Engineer: The target is a DUF2384 domain-containing protein from the Terrabacteria group: MSQAKKRTTAKKAATTKTTESHGKAARTLPLVPAGERLDGLVRAVGNNRVAELLQVSRSQPSRWRSGKEGIGPESTRKVLDLDYVLSRLAQLYPADVADTWLRSFNAHLGARPIDVLMLRGAGPVVEAIDAEAEGAFA

The starting design is a 64-residue minibinder: NGRKLTQQEFEEDLKTLLAIATHNGRVVEEQARTGLASEAEQRLSIRKFIRTLRRIARVIEDHL

Structure prediction before any mutation:
Amino acid sequence: MSQAKKRTTAKKAATTKTTESHGKAARTLPLVPAGERLDGLVRAVGNNRVAELLQVSRSQPSRWRSGKEGIGPESTRKVLDLDYVLSRLAQLYPADVADTWLRSFNAHLGARPIDVLMLRGAGPVVEAIDAEAEGAFA
Amino acid sequence: NGRKLTQQEFEEDLKTLLAIATHNGRVVEEQARTGLASEAEQRLSIRKFIRTLRRIARVIEDHL
């Protein structure tokens, strides 16, 4: 039993069920990548800001992080997309500029990038970020 | 994209472009002050700053 045990002592008791665990392997082997990513987002911009960007209640990120509630597949996708997009923006801009860009109407997208991100995923938003970085015109 | 922006959309687009322009201008100033960037890097930063300023002017003119 691989010992991710250092921090999940009680839960690794469920350990021995490697087989039925493809949903549990998501808990194990991407090693809660949504959980790790969410922790990073909250540390970077704060719980309430993460909730605003993900368009969920202020209590939702803490419920996910405490384990009171599991992160479903759709919310996992949104967390991963947000983490990716914020990482790309951080390469270009300081945090306040990145936040303004994400939350303000963008003429190339015809909407706020954060709304496009939540509705359509990272693809169109990354394309818009890349266009901005390369100096492409409207 | 080819449509006329509402007043609110214009204000939001302009706000973002001004934030970007302020950042791009600070990069140009820092590169000139520190001398750490190559001439090629500095030229690219200046071009990016100029492109952002031109885009702002176009957005304002189109909204008039």

Where do they meet?

Analyst: Every structure and binding outcome here is computed, not measured. The binder's Leu5, in a loop, and Glu9 and Glu12, on its first helix, gather around Phe105 in a target loop. Further along that helix, Lys15 meets target Thr100, Thr16 meets Trp101, Ile20 meets Tyr93 and Glu132, and His23 meets Pro94. From the second helix, Arg55 forms a salt bridge with target Glu132.

Engineer: With that design as the baseline, the first trial changes arginine 3 to tyrosine, glutamate 12 to glutamine, isoleucine 20 to valine and arginine 55 to lysine. What happens?

Analyst: Besides the contacts just described, loop residue Arg3 grazes target Phe105, and Glu12 hydrogen-bonds to that residue's backbone. Predicted affinity falls sharply, and no reliable pose emerges. A shorter side chain at 20 and an altered salt bridge may contribute, but the effects cannot be separated.

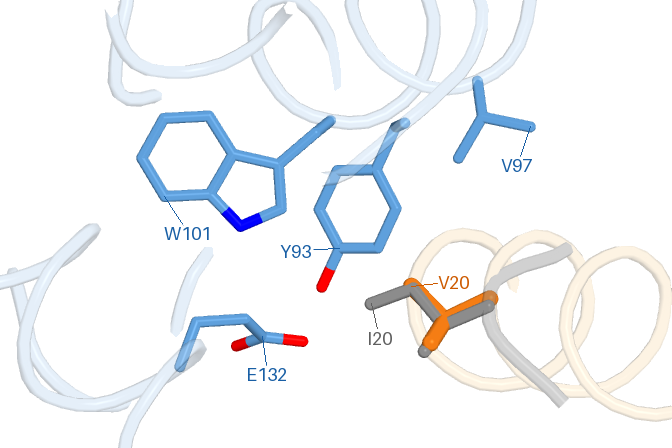
Isoleucine 20 to valine, with the old side chain gray, the new one orange, and target Tyr93, Trp101 and Glu132 blue. These views use one predicted model apiece and draw its polar contacts as dashes; the text goes by what most predictions agree on, which may be fewer bonds.

Engineer: What about leucine 5 to glutamine?

Analyst: Leu5 rests against target Phe105. The variant is a far poorer predicted binder, with no dependable placement. A polar amide probably covers the aromatic ring less well than leucine's hydrocarbon.

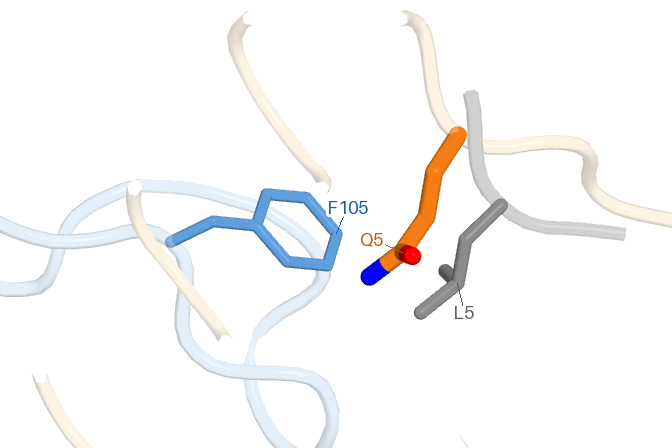
Leucine 5 to glutamine, beside target Phe105.

Engineer: And glutamate 12 to leucine, lysine 15 to glutamate, lysine 48 to leucine and arginine 55 to lysine?

Analyst: Glu12 touches target Ser104 and Phe105, Lys15 touches Thr100, and Arg55 pairs with Glu132. Lys48, on the second helix, has no consistent partner. The set is predicted to impair binding severely, leaving the pose uncertain. Leucine cannot make Glu12's hydrogen bond, which is one possible cause among several.

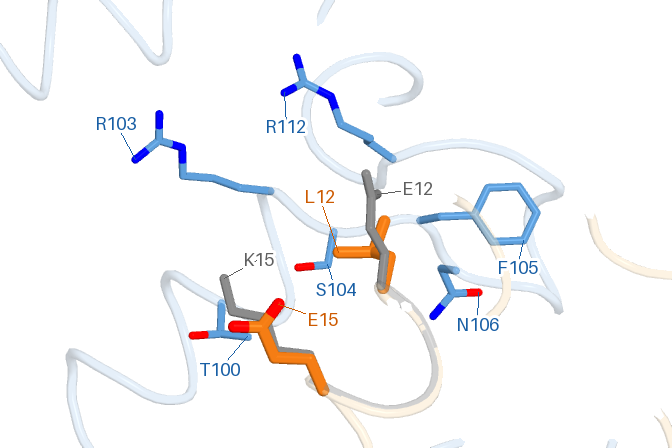
Glutamate 12 to leucine and lysine 15 to glutamate, overlaid on the earlier pose near target Thr100, Ser104 and Phe105.

Engineer: How does arginine 3 to phenylalanine fare?

Analyst: Arg3 only brushes target Phe105. The modelled interface deteriorates. The new ring finds no lasting contact, and binder Ile20 loses its packing against target Glu132, perhaps through a shift in the binder's seating.

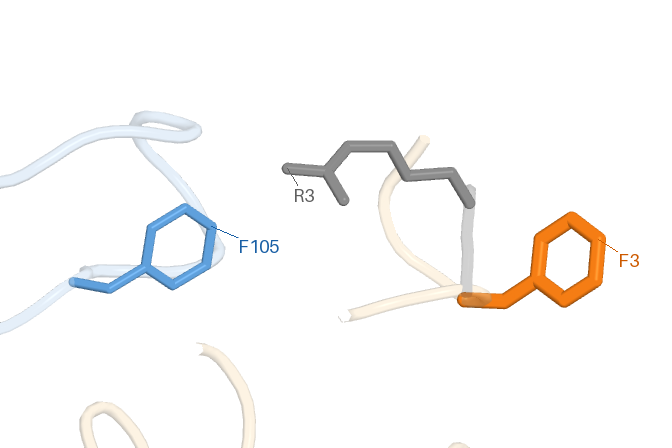
Arginine 3 to phenylalanine, with target Phe105.

Engineer: Glutamate 12 to tyrosine?

Analyst: Glu12 lies against target Ser104 and Phe105, bonding to the latter's backbone. By the model, this variant is much less likely to bind, and it has no convincing pose. A bulky ring probably cannot reproduce the carboxylate's fit against the loop.

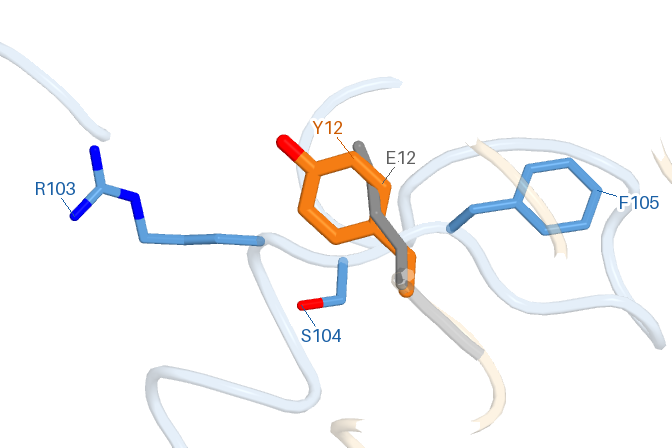
Glutamate 12 to tyrosine, overlaid on the earlier pose near target Arg103, Ser104 and Phe105.

Engineer: Histidine 23 to phenylalanine?

Analyst: His23, on the first helix, sits against target Pro94. Predicted affinity rises, and this becomes the baseline. Phe23 keeps the proline contact and also reaches target Tyr93. Tyrosine and proline both offer ring surfaces, which plausibly suit a larger, less polar partner than histidine.

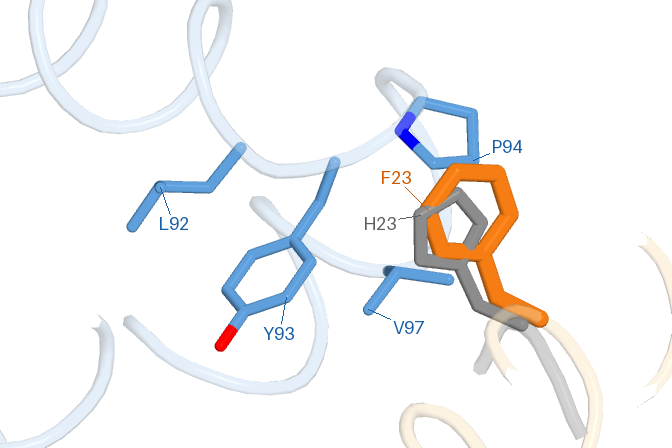
Histidine 23 to phenylalanine, with target Leu92, Tyr93, Pro94 and Val97.

Engineer: With Phe23 carried forward, what does leucine 5 to methionine do?

Analyst: Leu5 is the loop's contact with target Phe105. The mutation is predicted to impair binding, although Met5 still touches the ring. Taken with the glutamine result, this suggests that both hydrophobicity and leucine's branched shape matter.

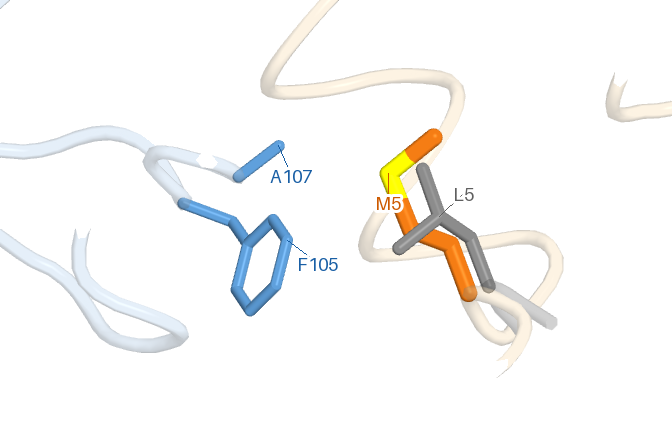
Leucine 5 to methionine, with target Phe105 and Ala107.

Engineer: What about phenylalanine 23 to arginine?

Analyst: Phe23 spans target Tyr93 and Pro94. Predicted affinity falls steeply, and the binder cannot be placed with confidence. A flexible, charged side chain seems ill suited to a patch that prefers phenylalanine to histidine.

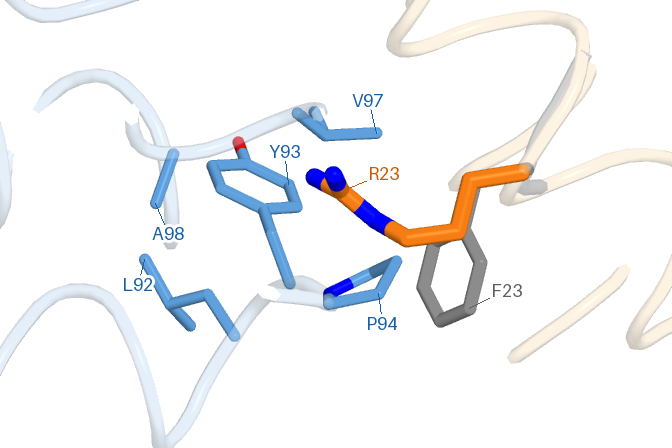
Phenylalanine 23 to arginine, overlaid on the earlier pose near target Tyr93 and Pro94.

Engineer: And glutamate 9 to glutamine?

Analyst: Glu9, early in the first helix, leans on target Phe105. The result is a much poorer predicted binder. Gln9 still meets that ring, so the contacts do not explain the drop. The main chemical difference is the lost negative charge.

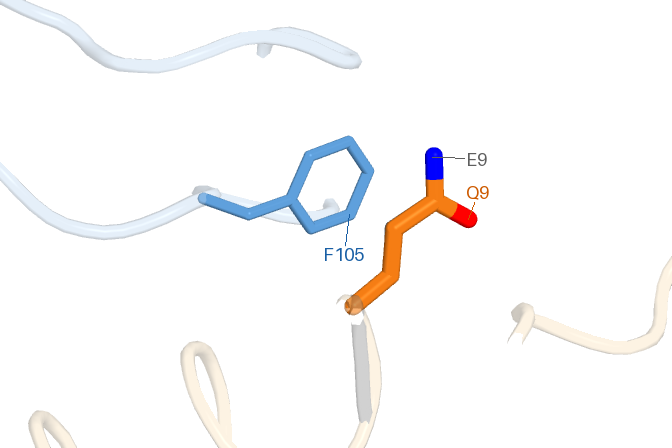
Glutamate 9 to glutamine, beside target Phe105.

Engineer: Glutamate 9 to methionine?

Analyst: Starting from the same contact with target Phe105, predicted affinity falls, though less than with glutamine. Met9 also lies against the ring, and its greater hydrophobicity may partly offset the missing charge.

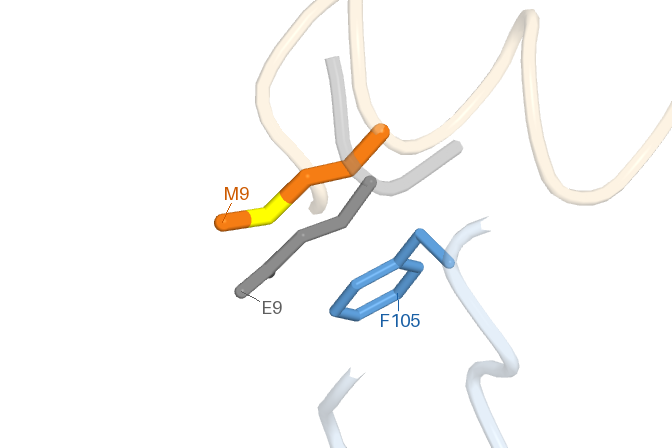
Glutamate 9 to methionine, beside target Phe105.

Engineer: Glutamate 9 to lysine?

Analyst: This reverses the charge on a side chain touching target Phe105. The variant is far less likely to bind, by the model, and has no trustworthy pose. All three replacements fit a preference for negative charge in this baseline, although Glu9 shows no salt bridge to account for it.

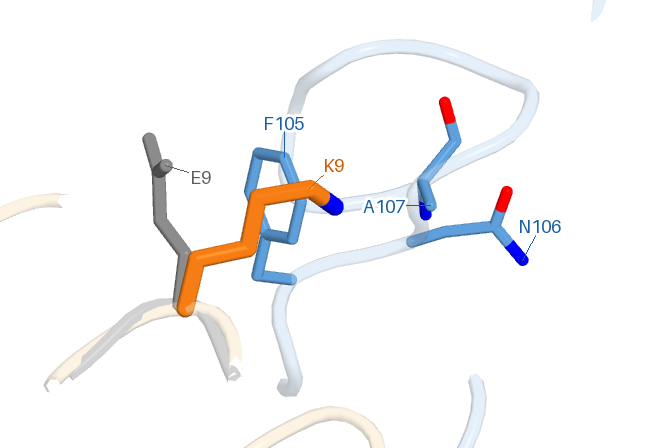
Glutamate 9 to lysine, overlaid on the earlier pose near target Phe105, Asn106 and Ala107.

Engineer: What comes of combining glutamate 9 to glutamine, aspartate 13 to alanine, asparagine 24 to phenylalanine and alanine 57 to valine?

Analyst: Glu9 contacts target Phe105, and nearby Asp13 skims target Phe105, Asn106 and Ala107. Neither Asn24 on the first helix nor Ala57 on the second has a regular partner. The modelled interface improves greatly, and all four mutations join Phe23 in the baseline.

Phe24 now packs against target Tyr93. Gln9 stays on Phe105, Ala13 just grazes it, and Val57 makes no persistent contact. Binder Arg55 loses a contact with target Phe137. Extra aromatic packing is a plausible benefit, as is alanine's stronger tendency to form a helix, but neither is isolated. Since Gln9 alone is unfavorable, the other mutations apparently outweigh or alter its effect.

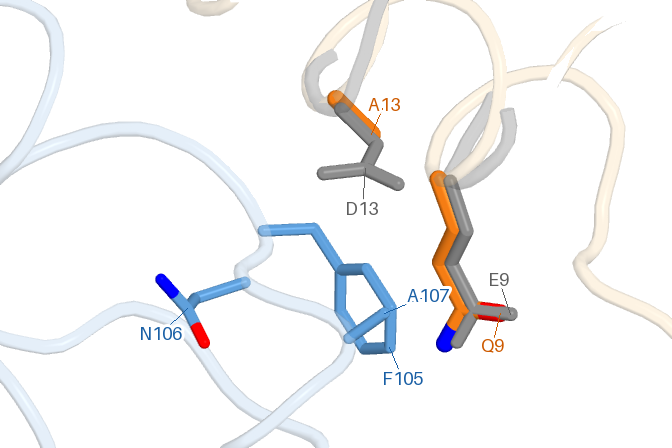
Aspartate 13 to alanine and glutamate 9 to glutamine, with target Phe105, Asn106 and Ala107.

Engineer: From there, what about glutamate 12 to aspartate, phenylalanine 23 to leucine, arginine 47 to leucine and lysine 48 to arginine?

Analyst: In this baseline, Glu12 has a salt bridge to target Arg112 alongside its other loop contacts, and Phe23 covers Tyr93 and Pro94. On the second helix, Lys48 rests on target Ala136, which Arg47 touches lightly. Predicted affinity falls a long way, with no settled pose. Aspartate may be too short and leucine may cover the rings poorly, but no single mutation can be blamed.

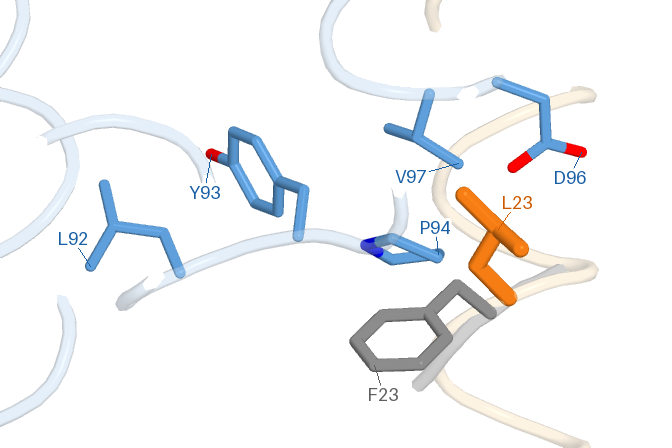
Phenylalanine 23 to leucine, overlaid on the earlier pose near target Tyr93 and Pro94.

Engineer: How does threonine 16 to glutamine do?

Analyst: Thr16, midway along the first helix, meets target Trp101 and hydrogen-bonds to Ser104. The variant is a poorer predicted binder. Gln16 touches target Trp101, Ser104 and Asn106, bonding to Asn106 and the Trp101 backbone. Binder Ala19 gains contact with target Thr100, and Phe23 with Val97, while Glu12 comes away from Ser104. The longer side chain may reseat the helix, so added contacts need not mean a better fit.

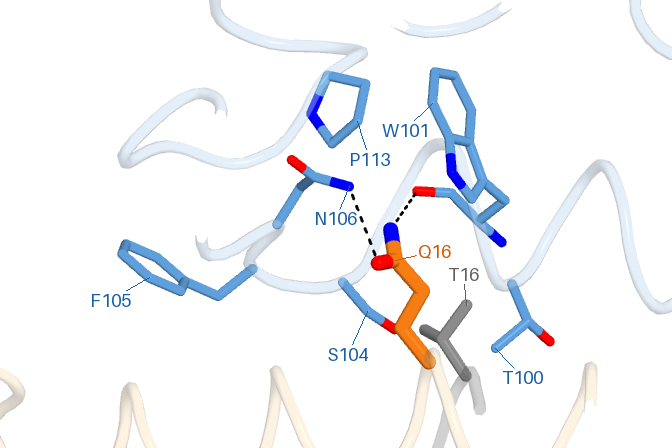
Threonine 16 to glutamine, with target Trp101, Ser104 and Asn106.

Engineer: And glutamate 12 to glutamine by itself?

Analyst: Glu12 engages target Ser104, Phe105 and Arg112. The mutation is predicted to impair binding. Gln12 preserves the packing and the backbone hydrogen bond but lacks the salt bridge, which suggests that the charge itself contributes.

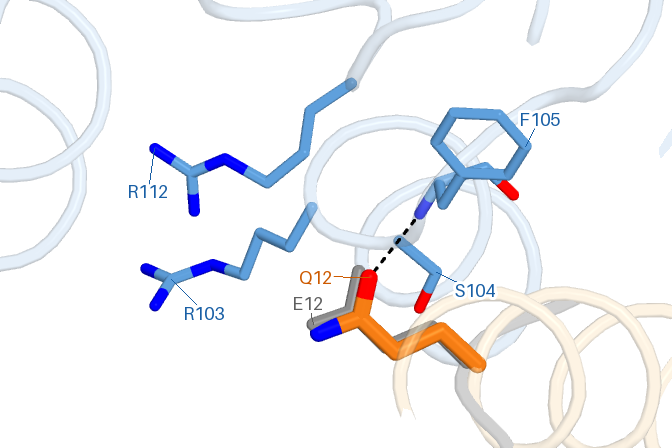
Glutamate 12 to glutamine, with target Ser104, Phe105 and Arg112.

Engineer: What of glutamine 8 to lysine, glutamine 9 to alanine, phenylalanine 24 to tyrosine and arginine 51 to lysine?

Analyst: On the first helix, Gln8 brushes target Arg112, Gln9 meets Phe105 and Phe24 meets Tyr93. On the second, Arg51 lies against target Gly135 and hydrogen-bonds to the backbones of Ala131, Glu132 and Gly135. The modelled interface deteriorates badly.

Lys51 retains only the bond to Gly135, Tyr24 hardly reaches Tyr93, and Lys8 has no stable partner, though Ala9 still touches Phe105. Arginine's broad guanidinium group probably spans backbone carbonyls better than lysine's amine, but the other mutations may share responsibility.

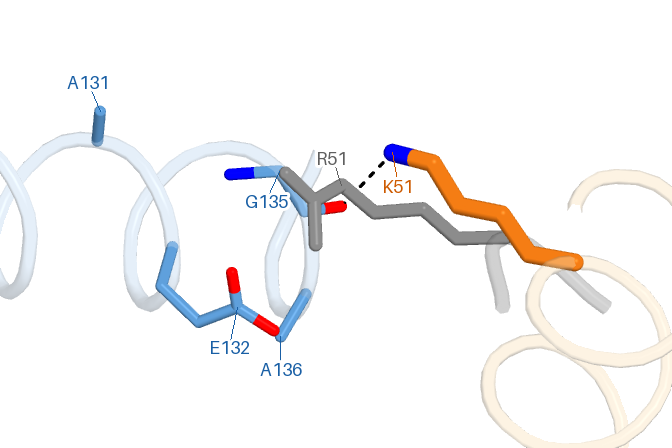
Arginine 51 to lysine, with target Ala131, Glu132 and Gly135.

Engineer: Lysine 48 to tyrosine?

Analyst: Lys48 sits against target Ala136. Predicted affinity falls. Tyr48 keeps that contact and adds a hydrogen bond to the backbone of target Ala133, so the contacts leave this result unexplained.

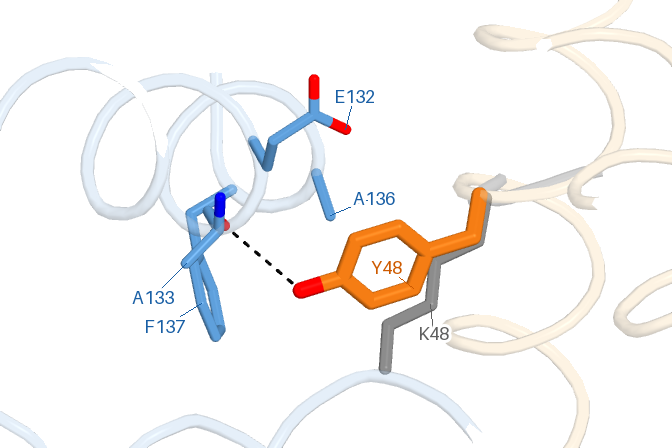
Lysine 48 to tyrosine, with the old binder overlaid on the new pose near target Ala133 and Ala136.

Engineer: And alanine 13 to tyrosine, threonine 16 to isoleucine, isoleucine 20 to histidine and phenylalanine 23 to methionine?

Analyst: These line the first helix. Ala13 grazes target Phe105, Thr16 engages Trp101 and Ser104, Ile20 meets Tyr93, and Phe23 covers Tyr93 and Pro94. The variant is a far poorer predicted binder, without a credible pose. Losing threonine's hydroxyl, crowding position 13 or disturbing the nonpolar packing could each contribute.

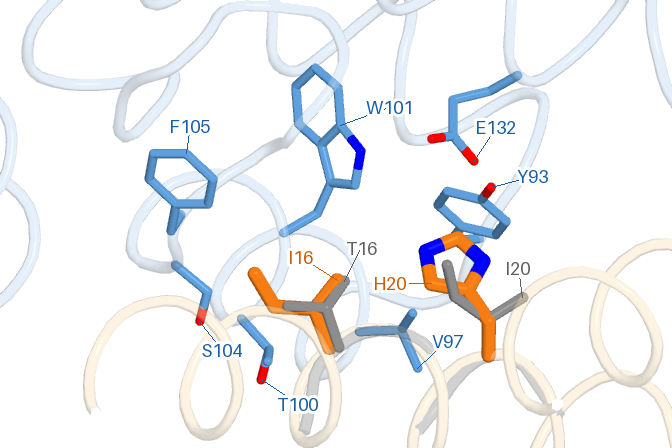
Isoleucine 20 to histidine and threonine 16 to isoleucine, overlaid on the earlier pose near target Tyr93, Trp101 and Ser104.

Engineer: Which design comes out best overall?

Analyst: The one carrying Gln9, Ala13, Phe23, Phe24 and Val57. It is a far better predicted binder than the start, with a confidently modelled interface. Its sequence is: NGRKLTQQQFEEALKTLLAIATFFGRVVEEQARTGLASEAEQRLSIRKFIRTLRRIVRVIEDHL

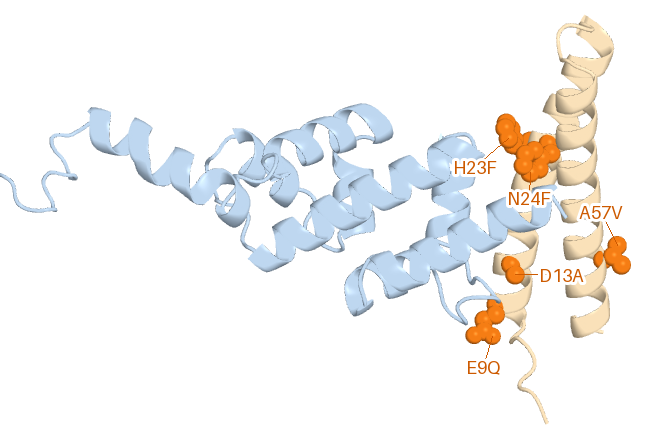
The whole final complex, with the target pale blue, the binder pale orange and the side chains that differ from the start as orange spheres.

Engineer: What does this target want from a binder?

Analyst: The predictions favor nonpolar cover over target Tyr93 and Pro94, supplied by binder Ile20, Phe23 and Phe24. The evidence is clearest for Phe23, since the other two change only in combinations. At the target's Phe105 loop, they favor leucine at binder position 5 and glutamate at 12, which combines a backbone hydrogen bond with a salt bridge to target Arg112. Between these patches, a compact threonine at 16 suits target Trp101 and Ser104.

On the second helix, the favored design keeps Lys48 against target Ala136, Arg51 bonded to the backbone around Gly135, and Arg55 paired with Glu132, although neither arginine is tested alone. Binder position 9 needs care: glutamate beats each single replacement tried, yet the best design carries glutamine.

The predictions argue against glutamine or methionine at 5, lysine at 9, bulk or lost charge at 12, and arginine at 23. They also discourage phenylalanine at 3, and the larger Gln16 and Tyr48, even though those last two add contacts.